Q: The target is acyl carrier protein from Pontibacter: MADPRTTLYKEVINLVSRLKAIAPHKLSGPKGLWENGMDIVDVVDIILAVEKKFDVVIPDEVPVYSIDDLVNYLQLRRAS

The starting nanobody, with both chains numbered sequentially, is: QLQLVESGGGLVQAGGSMRLSCAASGSISNYLMGWHRQAPGKQRELVAAIFGNLIQYDDSVKGRFTISRDNTKNTVYLQMNSLKVEDTAVYYCARRADKDDPGSDYWGQGTQVTVSS

Computed backbone of the complex, before any changes:
Amino acid sequence: MADPRTTLYKEVINLVSRLKAIAPHKLSGPKGLWENGMDIVDVVDIILAVEKKFDVVIPDEVPVYSIDDLVNYLQLRRAS
Amino acid sequence: QLQLVESGGGLVQAGGSMRLSCAASGSISNYLMGWHRQAPGKQRELVAAIFGNLIQYDDSVKGRFTISRDNTKNTVYLQMNSLKVEDTAVYYCARRADKDDPGSDYWGQGTQVTVSS
């Protein structure tokens, strides 16, 4: 049985990979959203795309440095 | 139409400080807000940008400039310290267009900052 977090992680990293045309393995580091030539405009695009796909609002206090940061928030929303 | 009005510019001696304000006629919450500048004969360049708690600065201003916002006043600020002659430019406030229309940025008319030695 696939781990729910692993499934969610794959959904998010693939969304970002397609949105920014960056191979998934290049996005996986602890600050992967701020690498590969990406800047604040790219990160905001990613935040807004995640909000749309998962029908959530990501509050300002949520850190957004990595795919894991996004997945952590999405898991919290689904558990509540 | 959203309106952005910059204020606070003027003449300052090198090493001095200045605070720019950008008042928006509508909400700035959940929008990427930024300060750009254009020196004579140069292209306009990003100085600082803010979205929520995310902040990015151009390398030339890191440690000297601070961007902040007050959502209750729909206002963005740029605190500029340790000013240099090369900071002389017209400073523009921008609200970046939403994700569905990336070409529809809103810009203010600009405020002149002149740093004299």
């Amino acid at each position: 049985m696939a781990d729910p977090r692993t499934t969610l992680y794959k959904e998010v990293i693939n969304l970002v990979s397609r949105l920014k045309a960056i191979a998934p393995h290049k996005l996986s580091g602890p600050k992967g959203l701020w690498e590969n030539g990406m800047d604040i405009v790219d990160v905001v695009d990613i935040i807004l795309a995640v909000e749309k796909k998962f029908d959530v609002v990501i509050p300002d206090e949520v850190p957004v440095y990595s795919i894991d940061d996004l997945v952590n928030y999405l898991q919290l929303r689904r558990a509540s | 139409q959203l309106q952005l009005v910059e204020s606070g510019g003027g003449l300052v001696q090198a090493g001095g400080s200045m605070r720019l304000s950008c008042a928006a006629s509508g909400s700035i919450s959940n929008y990427l807000m930024g300060w750009h500048r254009q020196a004579p004969g140069k292209q306009r360049e990003l100085v600082a940008a803010i979205f929520g708690n995310l902040i990015q600065y151009d390398d030339s201003v890191k440690g000297r400039f601070t961007i902040s916002r007050d959502n209750t006043k729909n206002t963005v600020y740029l605190q500029m310290n340790s000013l240099k002659v090369e900071d002389t430019a017209v400073y523009y406030c921008a609200r970046r267009a939403d994700k569905d229309d990336p070409g529809s940025d809103y810009w203010g008319q600009g405020t002149q900052v002149t740093v004299s030695s």

A: Every structure and effect on binding described here comes from computation, not experiment.

Q: Which binds more tightly, the starting template or its mutant with F51->S and N53->T in CDR2?

A: The template is predicted to. Binder F51 rests on the target's helical V44 and I47, whereas serine only grazes I40 and V44. Binder T53 gains a backbone hydrogen bond with target D60 and contact with E61, apparently too little to offset the lost ring.

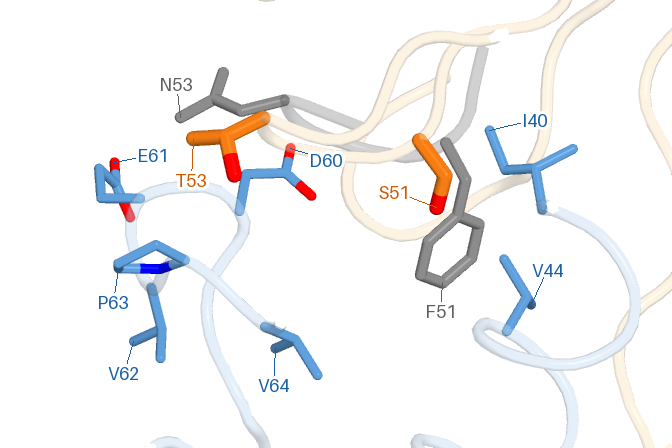
F51->S and N53->T near target V44, D60 and E61, with old side chains gray, new ones orange and target residues blue. These views use one predicted model apiece and draw its polar contacts as dashes; the text follows the consensus of the predictions, so the two can differ.

Q: How do L54->Y and I55->L in CDR2 affect the bound state?

A: They destabilise it in the model. Binder Y54 keeps leucine's contact with target W34, adds I40 and Y65, and hydrogen-bonds to the V64 backbone. Either residue at 55 only brushes target I40. These contacts do not explain the decline.

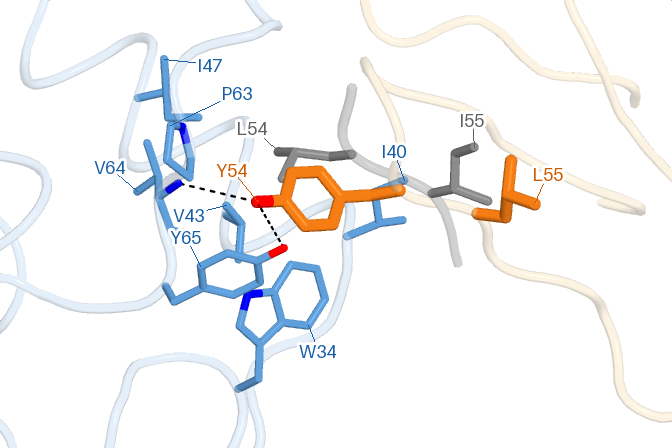
L54->Y and I55->L near target W34, I40, V64 and Y65.

Q: Is the mutant with F51->Y and, in CDR3, S104->D a worse binder?

A: No, it is predicted to be far better and becomes the template. Binder Y51 retains target V44 and I47 and reaches D60, with which binder N30 now forms hydrogen bonds. Tyrosine plausibly suits this border between a hydrophobic helix and a polar loop. Position 104 makes no lasting contact either way, though neither mutation is tested alone.

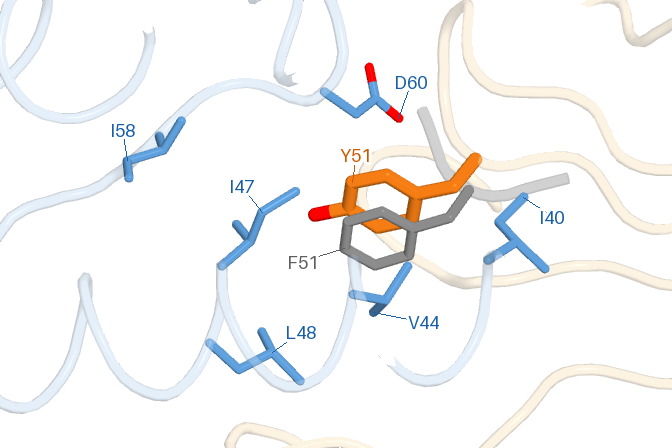
F51->Y near target V44, I47 and D60.

Q: What do L54->V and I55->T do to binding?

A: They greatly weaken predicted binding, leaving no reliable pose. In the template, L54 lies against target W34, I40 and Y65, while I55 hardly participates. Two smaller side chains may support CDR2 less well, but there are no new contacts to judge by.

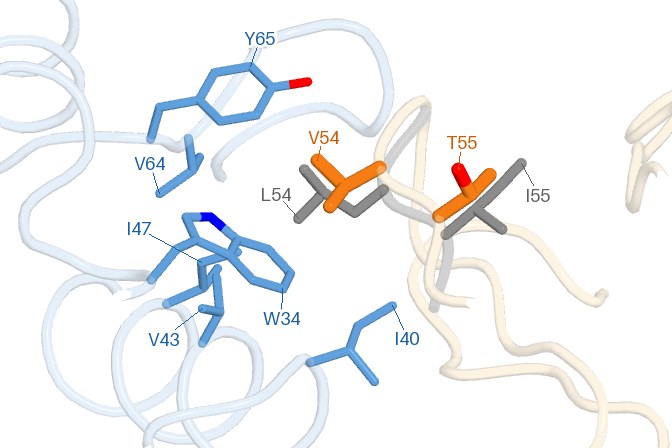
L54->V and I55->T near target W34, I40 and Y65.

Q: Does L32->P in CDR1, with Y51->F, improve binding?

A: No, modelled binding is far worse, and the binder cannot be placed with confidence. Its L32 normally covers target I40 and V41. Proline may lose that packing and distort the backbone, while phenylalanine removes the hydroxyl from the ring beside target D60.

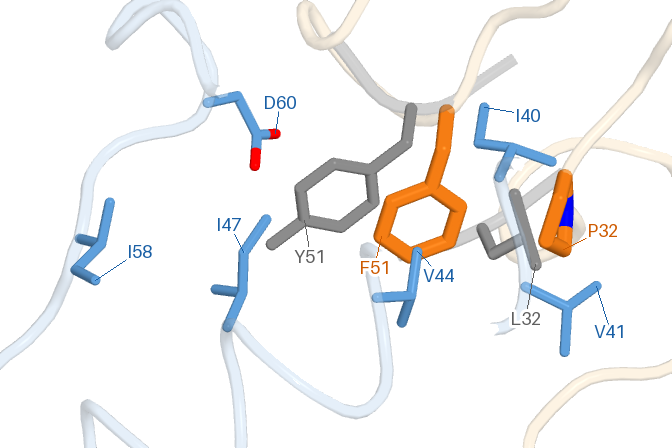
L32->P and Y51->F near target I40, V41 and D60.

Q: Which binds more tightly, the template or the mutant with Y51->W and, in CDR3, D98->M?

A: The template, by a wide predicted margin. Binder W51 keeps target V44 but loses I47 and D60, and binder N30 loses part of its hold on D60. Tryptophan may be too bulky here. Binder M98 meets target V44, where aspartate merely skimmed L48.

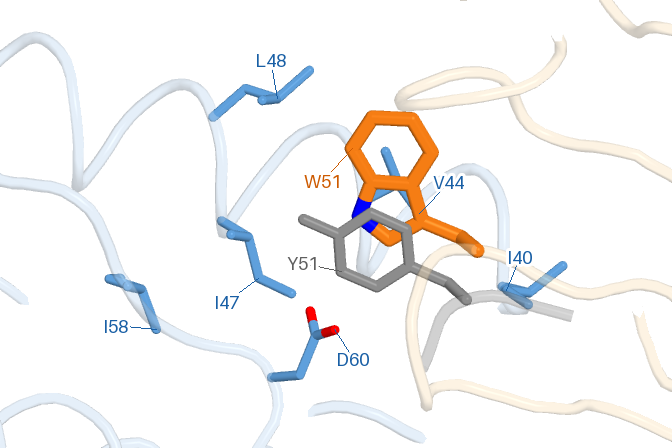
Y51->W near target V44, I47 and D60.

Q: How do N53->V and, in CDR3, K99->R affect the bound state?

A: They are predicted to stabilise it, and both enter the template. Where asparagine hardly touched the target loop, binder V53 sits against E61 and P63 and pairs its backbone with that of D60. Binder R99 preserves lysine's salt bridge to target E51 and lies on L48. Both add packing alongside a polar bond, so either could be responsible.

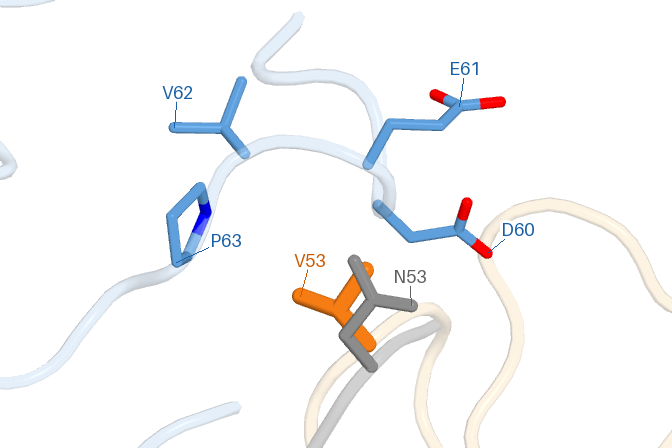
N53->V near target D60, E61 and P63.

Q: Is the mutant with V53->N and R99->Y a worse binder?

A: Yes, far worse in the prediction. Binder Y99 contacts target L19, D45, L48 and A49 but cannot form the E51 salt bridge. Binder N53 hydrogen-bonds to the target's D60 backbone without valine's packing, and binder N30 lets go of D60. A new salt bridge from binder D100 to target K52 apparently cannot compensate.

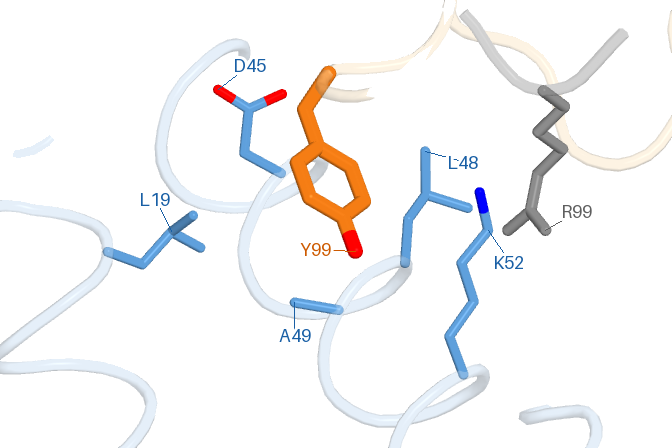
R99->Y near target L19, D45 and L48, with the old binder laid onto the new pose.

Q: What do Y51->F and D98->V do to binding?

A: They weaken it in the model. Binder F51 keeps tyrosine's partners, and V98 lies on target V44 and L48, removing a negative charge near D45. However, binder R96 and R99 lose their salt bridges to target D45 and E51, and binder L54 leaves target W34. Those losses may outweigh the relieved repulsion.

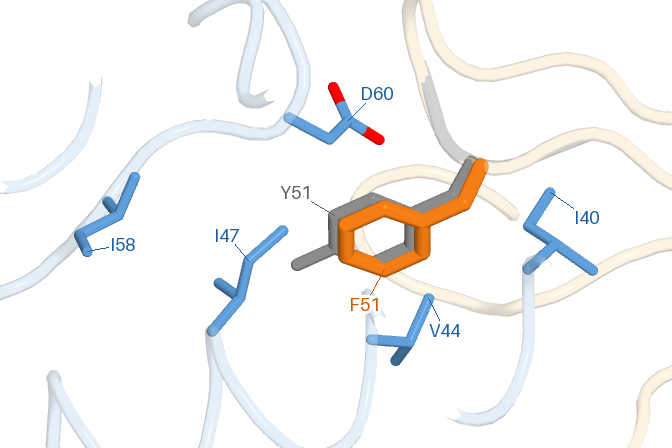
Y51->F near target V44, I47 and D60.

Q: Do Y51->V and R99->K improve binding?

A: No, predicted binding falls sharply, with no dependable pose. Lysine bridged to target E51 in an earlier template, so suspicion falls on valine, probably too short to span target V44, I47 and D60.

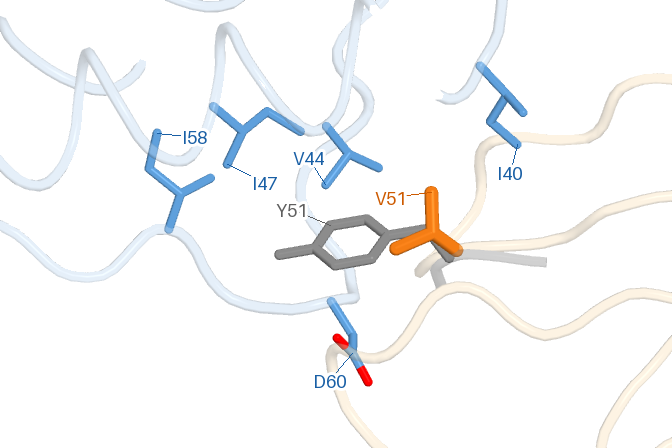
Y51->V near target V44, I47 and D60.

Q: Which binds more tightly, the template or the mutant with Q56->R in CDR2 and R99->I?

A: The template is expected to, by far. Binder Q56 touches target D39 and hydrogen-bonds to the I40 backbone; arginine gives up both and rests on W34 and I40. Binder I99 keeps target L48 but loses the E51 salt bridge. Packing alone seems a poor substitute for these polar bonds.

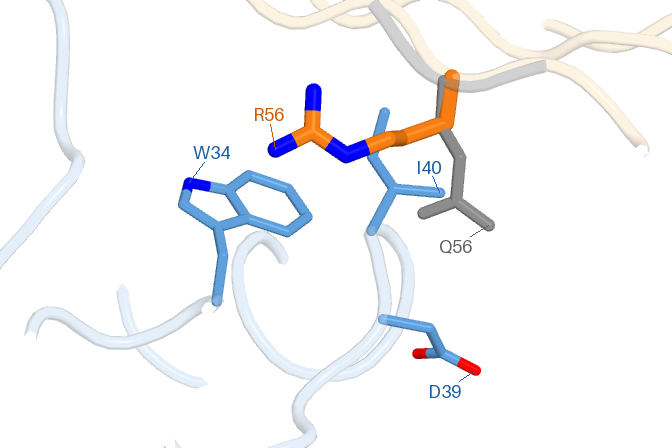
Q56->R near target W34, D39 and I40.

Q: How do L32->Y and L54->F affect the bound state?

A: They strongly destabilise the modelled complex. Binder F54 adds target I40, P63 and V64 to leucine's W34 and Y65. However, binder Y32 loses target V44, Y51 loses target I47, and V53 loses target D60 and E61. The larger rings may displace their neighbours.

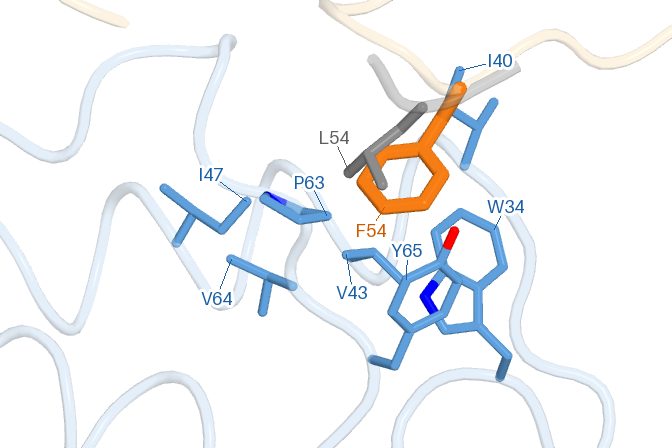
L54->F near target W34, I40, P63 and Y65.

Q: Is the mutant with L32->A and L54->V a worse binder?

A: Yes, it is computed to be much worse. Binder L32 covered target I40, V41 and V44, while alanine scarcely reaches V44. Binder R96 also loses its salt bridge to target D45. Binder V54 still meets target W34 and Y65, which suggests, without proving, that the gap at 32 matters more.

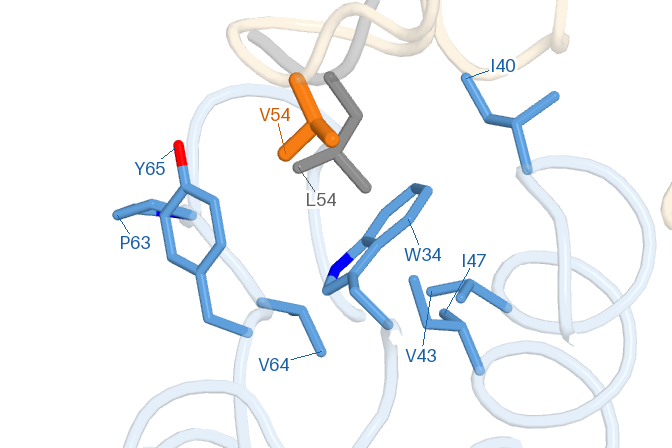
L54->V near target W34 and Y65.

Q: What do N30->L and L32->F in CDR1 do to binding?

A: Predicted binding holds steady, so the template stays. Binder F32 covers the same three target residues as leucine. Binder L30 loses asparagine's side-chain hydrogen bond to target D60 but keeps the backbone one and adds packing against V57 and P59, perhaps an even trade.

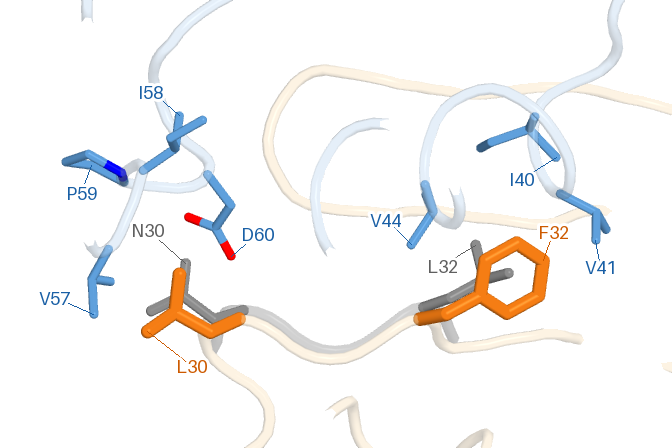
N30->L and L32->F near target I40, V44, P59 and D60.

Q: Does Y31->N in CDR1, with V53->H, improve binding?

A: No, it makes predicted binding far worse. Binder position 31 only grazes target D60 either way. Binder H53 keeps target E61 but loses P63 and the backbone bond with D60, suggesting that histidine fits this loop less closely than valine.

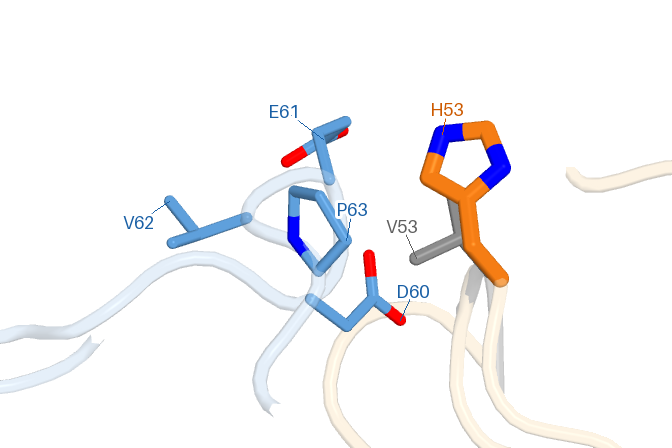
V53->H near target D60, E61 and P63.

Q: Which binds more tightly, the template or the mutant with Y51->A and L54->R?

A: The prediction heavily favors the template and gives the mutant no trustworthy pose. Alanine removes the ring lying on target V44 and I47, and arginine brings charge where leucine met target W34 and Y65. Together they probably undo much of the hydrophobic interface.

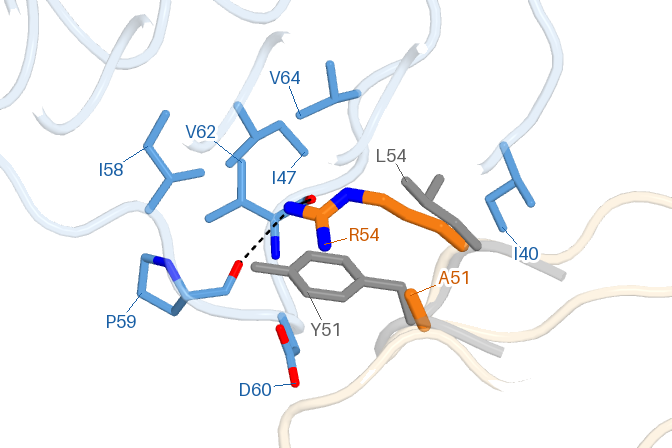
Y51->A and L54->R near target I40, I47 and D60.

Q: How do N30->G and, in CDR3, D105->T affect the bound state?

A: Its predicted stability is about the same, and the template stays. Binder G30 keeps the backbone hydrogen bond to target D60, so asparagine's side-chain contacts seem dispensable. Position 105 has no persistent target contact before or after.

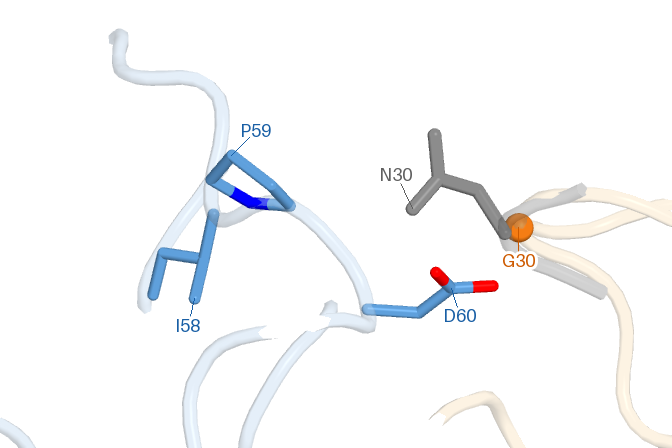
N30->G near target I58, P59 and D60.

Q: Which design is best overall?

A: The one carrying F51->Y, N53->V, K99->R and S104->D. It is predicted to bind far better than the start, with a confidently modelled interface: QLQLVESGGGLVQAGGSMRLSCAASGSISNYLMGWHRQAPGKQRELVAAIYGVLIQYDDSVKGRFTISRDNTKNTVYLQMNSLKVEDTAVYYCARRADRDDPGDDYWGQGTQVTVSS

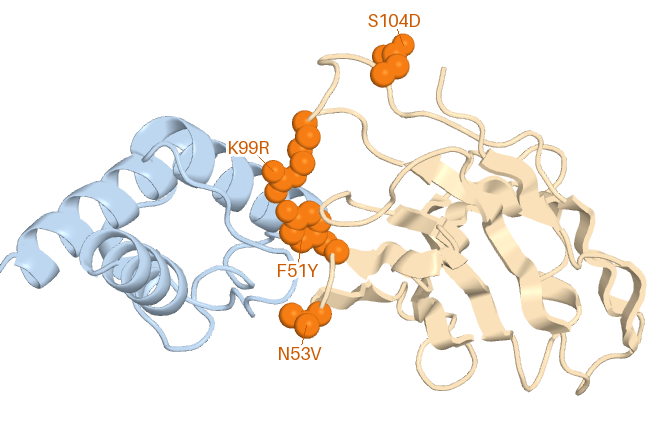
The final complex, with the target pale blue, the binder pale orange and side chains that differ from the start as orange spheres.

Q: What does this target want from a binder?

A: The predictions favor well-fitted hydrophobic cover for target I40, V41, V44 and I47, from leucine or perhaps phenylalanine at binder position 32 and tyrosine at 51. Against the target's loops, they favor valine at 53 beside P63, leucine at 54 beside W34 and Y65, and backbone hydrogen bonds from 30 and 53 to D60. Polar bonds complete the interface: binder Q56 meets the target's I40 backbone, and binder R69, R96 and R99 pair with target D60, D45 and E51.

Because the mutations come in pairs, single-position lessons are inferences. Still, the predictions disfavor small residues or tryptophan at 51, alanine, proline or tyrosine at 32, replacing the leucine at 54, and trading salt bridges for extra packing.